# Shaping a Minibinder for a DUF2147 Protein

The target is a DUF2147 domain-containing protein from Hyphomicrobiales, possibly a single domain of it: MSNLLRTIASVGVAALCGLAPVASYAATAQSLGTYQTTDRKMDFALALCGNSGKELCVTLAAARGDADTPQTHQFIGKYVVDHAKPSGKNTWKGSMTVQGYTMNGTLTLKPGVNFVMHGCAYVVVCNDFTLIPALQ

The starting design is an 81-residue minibinder: MKNLDDPKKLLETILEFVDKYEEKILKKLSKGERKVFEIQVKTLKRIKKDNKNGPISSSDKFILEMFGGPHYLALKKIVKQ

Here is the predicted structure of the unmutated complex.
Amino acid sequence: MSNLLRTIASVGVAALCGLAPVASYAATAQSLGTYQTTDRKMDFALALCGNSGKELCVTLAAARGDADTPQTHQFIGKYVVDHAKPSGKNTWKGSMTVQGYTMNGTLTLKPGVNFVMHGCAYVVVCNDFTLIPALQ
Amino acid sequence: MKNLDDPKKLLETILEFVDKYEEKILKKLSKGERKVFEIQVKTLKRIKKDNKNGPISSSDKFILEMFGGPHYLALKKIVKQ
């Protein structure tokens, strides 16, 4: 009796594995393309994300040559921008994080032309960093 | 300034400034700003160490341009106040 019950429970667990088509279909991020540093040694993947599909996520997608240091390599696949909030047409506000360092700012996309990260240090000093479209 | 034209000069300029004015900088920063400053100093020293034998790598140049330069300019304004 107890062996039979354990056997039946195991079969039930196997049936759950059969349900595993499973797919976690939550990830519907729409790609906005890949943008690079001007020397083309680092790639940043831009995507719309979030439940609304209107937030911006930016991932460090690749680093090459002398940009692929041990320090940079560990951040490949991680967010540089994590769910920035829309603030206008092709414009978002949020945090930018690189190697643990975070700045708040504004992100502006001109599709096929550039992607500009405008970040401010402390309160008063701001700078722009411009990425260009990846070569096809 | 010296940020985009010569990354090594920018790095050296920032580190000299921070070393010279560290006490005055810390005195004027809030607790949260001190944490950011400590991360900045640690990152700049790491960049100096990792690139001592050659040109600054493309990824470290990105960090200097995006973060190092603006923080230095902000700290200069804070020290002069």

The site spans target strands bearing Met42, Tyr101 and Phe129, loops around Asp66 and Tyr122, and helical Thr72. The binder meets it mainly with helix 3, helped by helix 2. All structures and outcomes here are a model's predictions, plausible but untested by experiment.

## Variant 1

Problem: What happens with isoleucine in place of Leu15 (helix 1) and aspartate in place of Val36 (helix 2)?

Solution: Binding becomes far more likely, by the model, and both replacements enter the parent sequence. Position 15 makes no lasting target contact. Position 36 leaves target Tyr122, which binder Leu29 now meets, while binder Gln40 gains a hydrogen bond to the target's Gly100 backbone. Neither replacement can be credited alone.

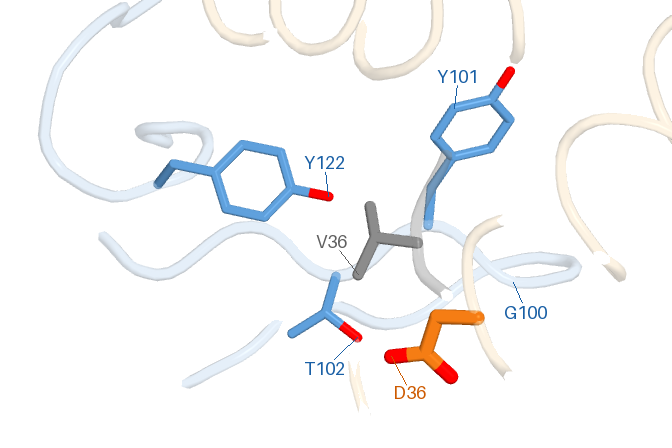
Aspartate (orange) in place of Val36 (gray), with target Gly100, Tyr101, Thr102 and Tyr122 (blue). Each close-up shows one of several predicted models, with close polar atoms joined by dashes; a bond that most other predictions lack is treated as absent in the text.

## Variant 2

Problem: How does tyrosine fare in place of Phe67, in helix 3?

Solution: The model finds it less likely to bind. The ring keeps its neighbours, target Met96, Val98, Tyr101 and Met103, and adds a hydrogen bond to the Met96 backbone, but binder Gln40 loses its own. A hydroxyl may sit awkwardly in this greasy patch.

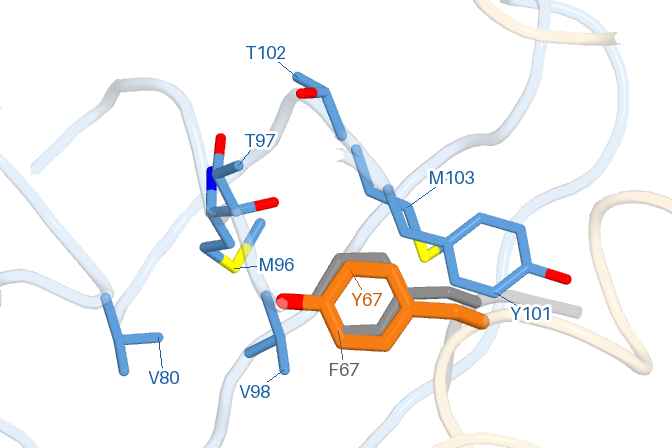
Tyrosine in place of Phe67, with target Met96, Val98, Tyr101 and Met103.

## Variant 3

Problem: What about asparagine in place of Ser57, in the loop before helix 3?

Solution: This variant is predicted more likely to bind and becomes the parent sequence. Serine only grazes target Asp66, whereas asparagine rests against it, probably through its longer reach.

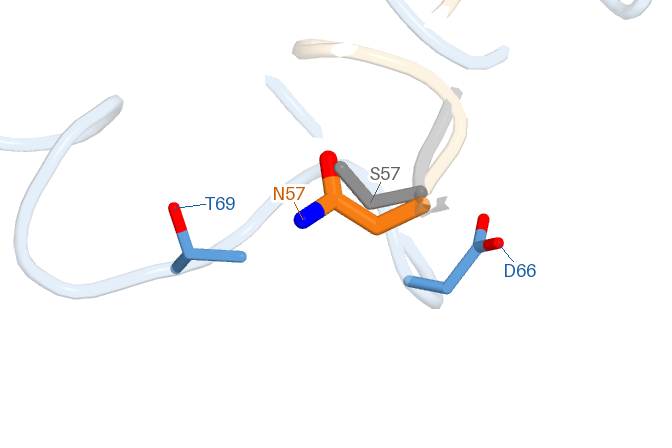
Asparagine in place of Ser57, with target Asp66 and Thr69.

## Variant 4

Problem: In the same loop, what does aspartate do in place of Ile56?

Solution: Modelled binding becomes less likely. Either residue merely brushes target Asp66, but binder Ser58 loses its backbone hydrogen bond there. Repulsion between the aspartates may be responsible.

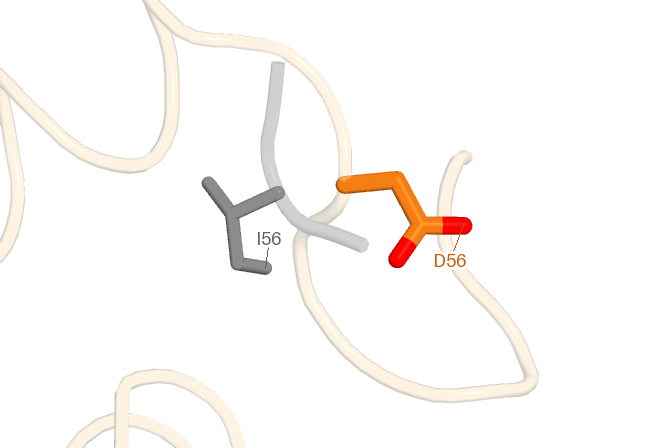
Aspartate in place of Ile56, with no target residue near enough to draw.

## Variant 5

Problem: What follows from threonine in place of Asp50, in helix 2?

Solution: It is less likely to bind, by the model. Both residues only skim target Gln71, and small packing changes elsewhere offer no clear explanation.

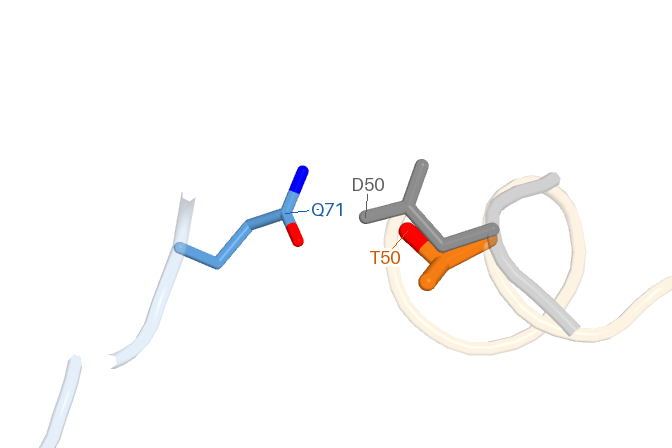
Threonine in place of Asp50, with target Gln71.

## Variant 6

Problem: How does helix 3 respond to asparagine in place of Ile63?

Solution: The predicted chance of binding falls. Isoleucine lies against target Val98 and Tyr101; asparagine instead hydrogen-bonds to target Thr69 and Thr72, and the binder sits differently. The hydrophobic contact probably helps position the helix.

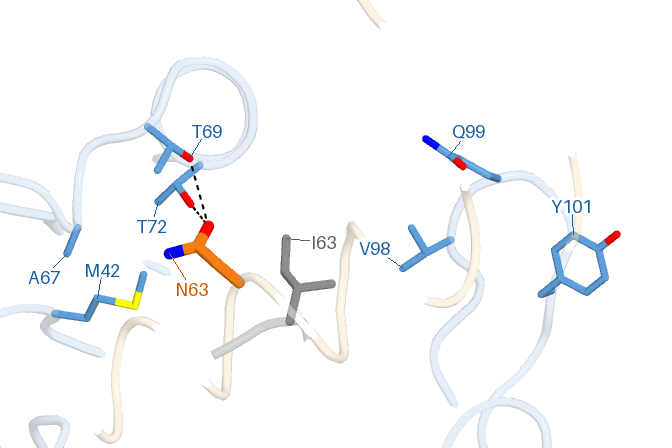
Asparagine in place of Ile63, with target Thr69, Thr72, Val98 and Tyr101.

## Variant 7

Problem: What comes of leucine in place of Asp36?

Solution: By the model, binding is less likely. Leucine, like aspartate, scarcely reaches target Gly100, so it may expose hydrophobic surface with little to bury it against.

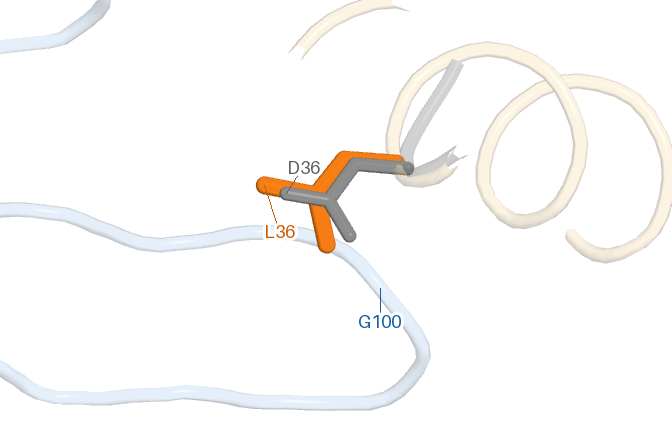
Leucine in place of Asp36, with target Gly100.

## Variant 8

Problem: And glutamate in place of Ser59, early in helix 3?

Solution: The model makes binding far less likely. Serine nestles against target Ala67 and hydrogen-bonds to target Thr72; with glutamate, the binder cannot be placed reliably. Burying a charge here may be too costly.

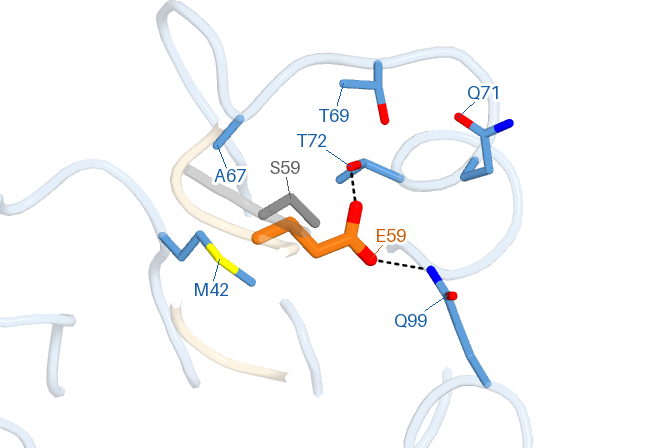
Glutamate in place of Ser59, with target Met42, Ala67 and Thr72.

## Variant 9

Problem: What does glutamine do in place of neighbouring Ser58?

Solution: This variant is far less likely to bind in the prediction. Serine hydrogen-bonds to target Asp66 while tucked against target Lys41 and Ala67. Glutamine yields no trustworthy arrangement, perhaps because it is too long for that niche.

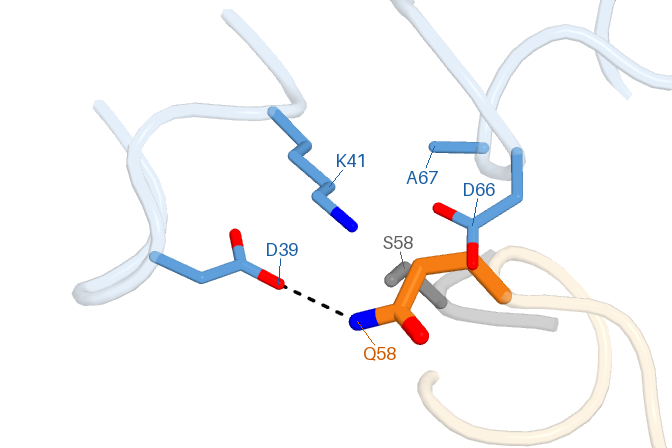
Glutamine in place of Ser58, with target Asp39, Lys41, Asp66 and Ala67.

## Variant 10

Problem: How does threonine fare in place of Asn57?

Solution: The modelled likelihood of binding drops sharply. Position 57 shifts from target Asp66 to Thr69, and binder Ser58 and Gln40 lose hydrogen bonds to target Asp66 and Gly100, respectively. Threonine's branching near the backbone may reshape the loop.

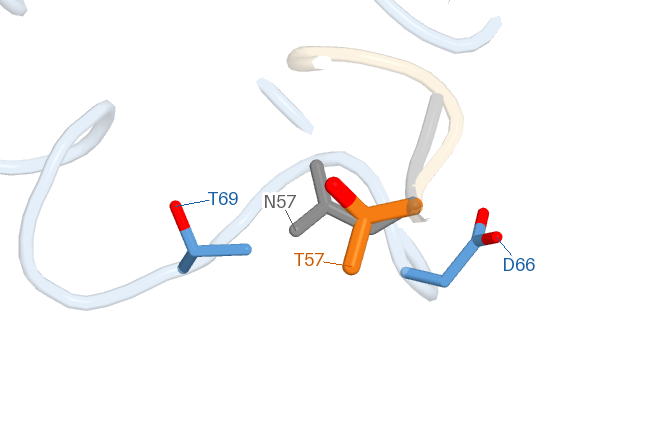
Threonine in place of Asn57, with target Asp66 and Thr69.

## Variant 11

Problem: What happens with leucine in place of Phe67 and valine in place of Leu75, both in helix 3?

Solution: Together they make binding far less likely, by the model. Leu67 keeps target Tyr101 but gives up Met96, Val98 and Met103, while Val75 hardly reaches target Tyr122, leucine's former partner. Smaller side chains may loosen both patches, though this variant cannot separate their effects.

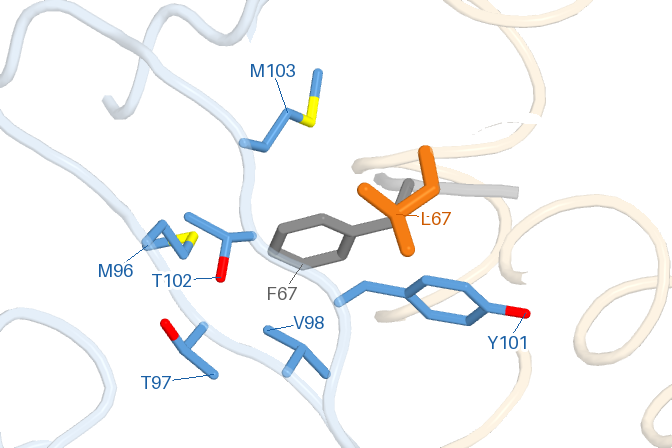
Leucine in place of Phe67, with target Met96, Val98, Tyr101 and Met103.

## Variant 12

Problem: What about asparagine in place of Met66, midway along helix 3?

Solution: The model judges binding more likely, and Asn66 joins the parent sequence. It keeps methionine's contact with target Phe129 but drops target Met117. Binder Phe67 now also reaches Phe129, so the shorter side chain may make room for its neighbour.

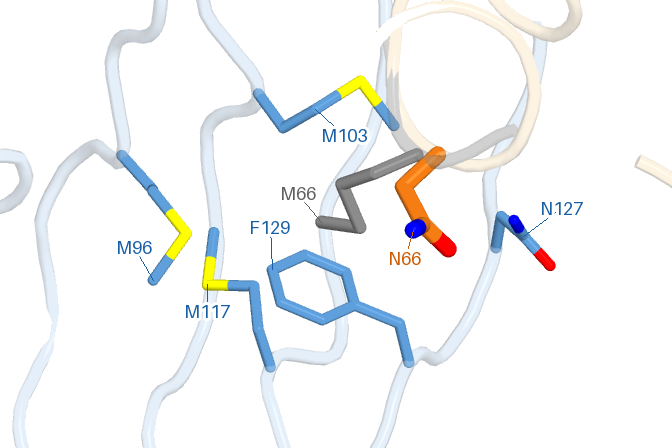
Asparagine in place of Met66, with target Met117, Asn127 and Phe129.

## Variant 13

Problem: What results from alanine in place of Ser59 with tyrosine in place of Leu75?

Solution: Predicted binding is about as likely, so the parent sequence stays. Ala59 trades the hydrogen bond to target Thr72 for packing. Tyr75 adds one to target Tyr122, which loses contact with binder Ala74 and Ile78. Gains and losses may cancel.

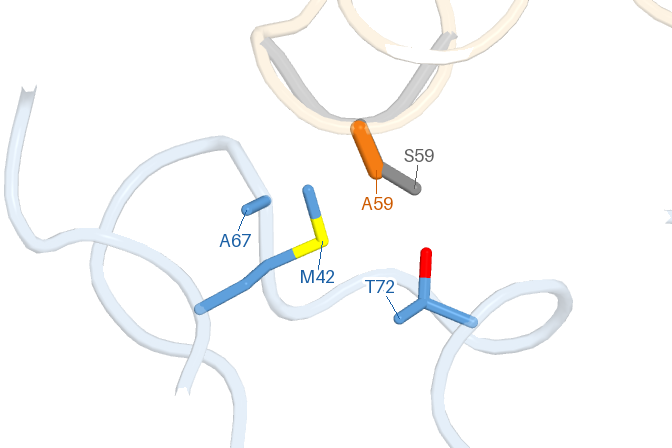
Alanine in place of Ser59, with target Met42, Ala67 and Thr72.

## Variant 14

Problem: How does valine do in place of Ser58?

Solution: It is far less likely to bind, by the model. Serine's hydrogen bonds to target Asp66 vanish, and valine finds no stable contact. Taken with glutamine, this suggests the position needs both small size and a hydroxyl.

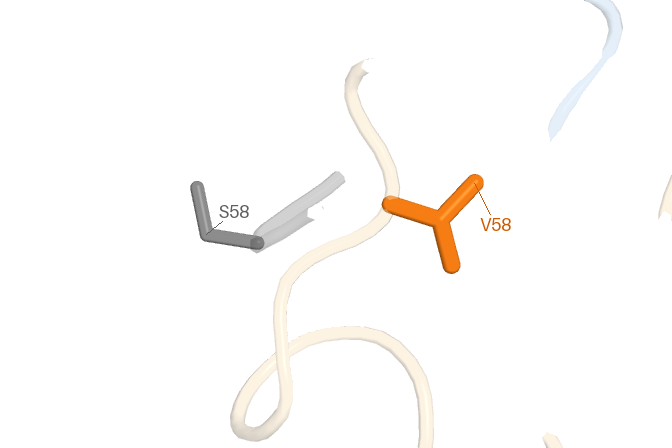
Valine in place of Ser58, with the old binder overlaid on the new pose and no target residue near enough to draw.

## Variant 15

Problem: And phenylalanine in place of Ser59?

Solution: The computed chance of binding holds level, and serine stays. The ring lies against target Gln71, Thr72 and Phe75, perhaps offsetting the lost hydrogen bond. Since bulk is tolerated, charge probably explains the glutamate result.

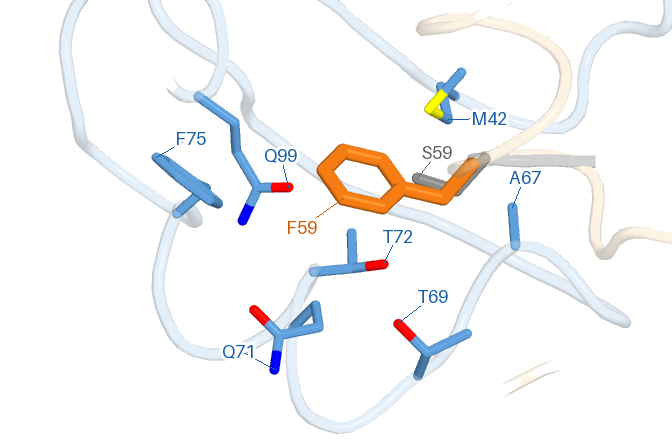
Phenylalanine in place of Ser59, with target Gln71, Thr72 and Phe75.

## Variant 16

Problem: What does serine do in place of Asp36?

Solution: The model finds binding about equally likely, and aspartate remains. Both only graze target Gly100. Given leucine's result, being small and polar seems to matter more here than charge.

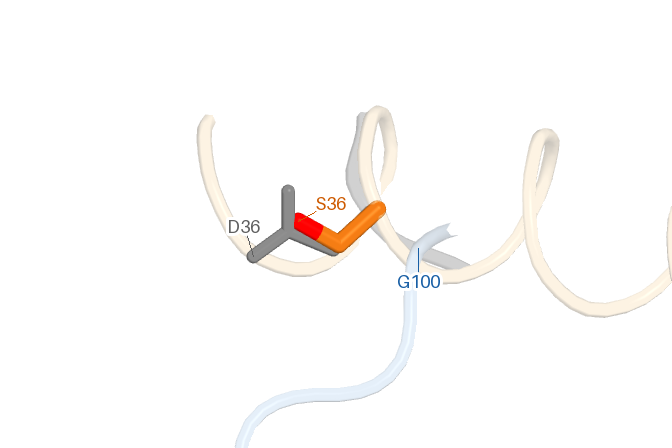
Serine in place of Asp36, with target Gly100.

## Variant 17

Problem: In helix 3, what follows from phenylalanine in place of Gly68 and alanine in place of His71?

Solution: Binding is predicted to be far less likely. Histidine touches target Tyr101, Met103, Ala121 and Tyr122 and hydrogen-bonds to the target's Thr102 backbone; alanine retains only Tyr122. Phe68 presses against Tyr101, which glycine hardly meets. Either the lost bridge or the added bulk could be responsible.

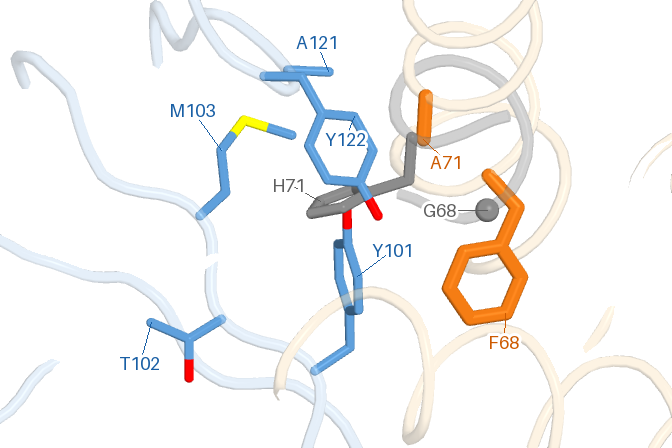
Alanine in place of His71 and phenylalanine in place of Gly68, with target Tyr101, Thr102 and Tyr122.

## Variant 18

Problem: In helix 2, what about asparagine in place of Asp36 and phenylalanine in place of Leu44?

Solution: The pair is far less likely to bind, by the model. Both positions have only glancing contacts before and after, yet binder Gln40 and Thr43 lose hydrogen bonds to the target backbone. Helix 2 may shift, though neither replacement can be singled out.

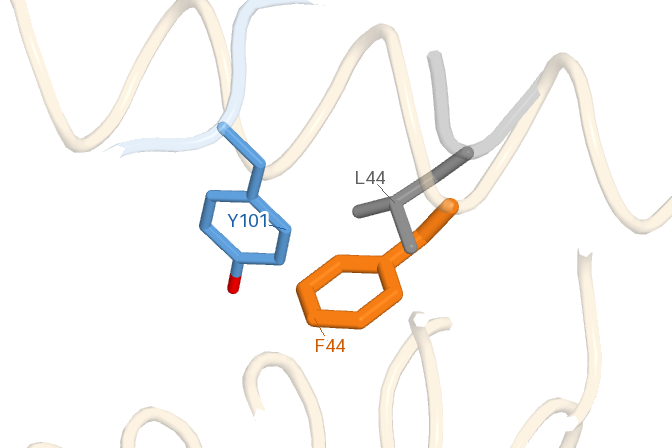
Phenylalanine in place of Leu44, with target Tyr101.

## Variant 19

Problem: What does leucine in place of Phe67 do by itself?

Solution: The modelled likelihood of binding is essentially unchanged, and phenylalanine stays. Leucine keeps target Val98, Tyr101 and Met103 while losing Met96 and Phe129. This casts suspicion on Val75 in variant 11, although the parent sequence then lacks Asn66.

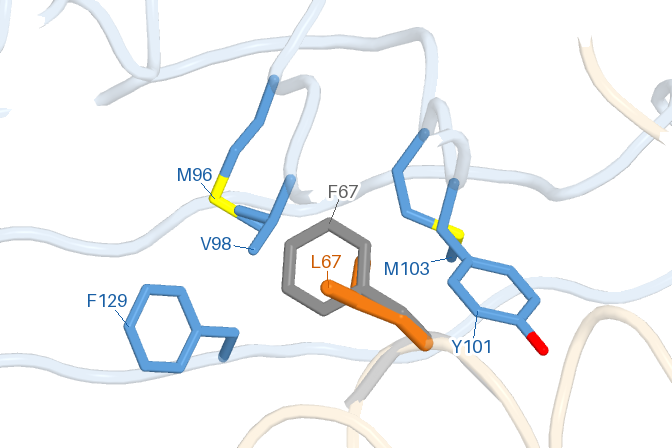
Leucine in place of Phe67, with target Met96, Val98, Tyr101, Met103 and Phe129.

## What this target wants

The best design is variant 12, carrying Ile15, Asp36, Asn57 and Asn66, and by the model it is far more likely to bind than the start: MKNLDDPKKLLETIIEFVDKYEEKILKKLSKGERKDFEIQVKTLKRIKKDNKNGPINSSDKFILENFGGPHYLALKKIVKQ

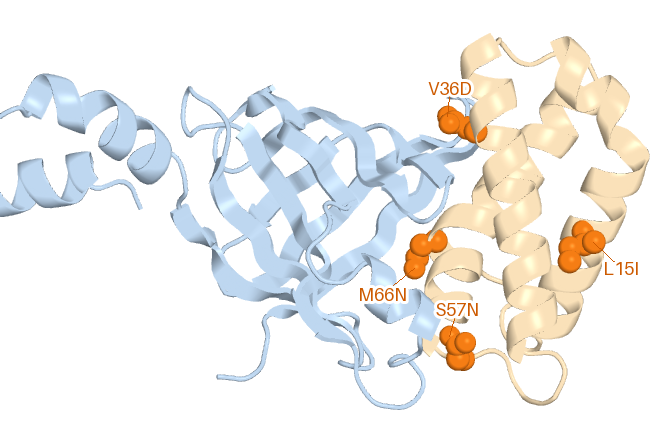
The final complex, with the target pale blue, the binder pale orange and side chains differing from the start as orange spheres.

The predictions favor a precise polar fit at target Asp66, with asparagine at binder position 57 and serine at 58. Along helix 3, they favor hydrophobic side chains: Phe62, never varied, covers target Met42, Phe44 and Phe129, while Ile63 and phenylalanine or leucine at 67 cover target Val98 and Tyr101. Between them, asparagine is preferred to methionine at 66.

Binder His71 and Leu75, both against target Tyr122, look worth keeping, although they change only in paired replacements. Binder Gln40 and Thr43 hydrogen-bond to the target backbone, and a small polar residue suits position 36.

The predictions disfavor aspartate at 56, threonine at 50 or 57, glutamine or valine at 58, glutamate at the otherwise tolerant 59, leucine at 36, and added polarity at 63 or 67, even when it brings a new hydrogen bond.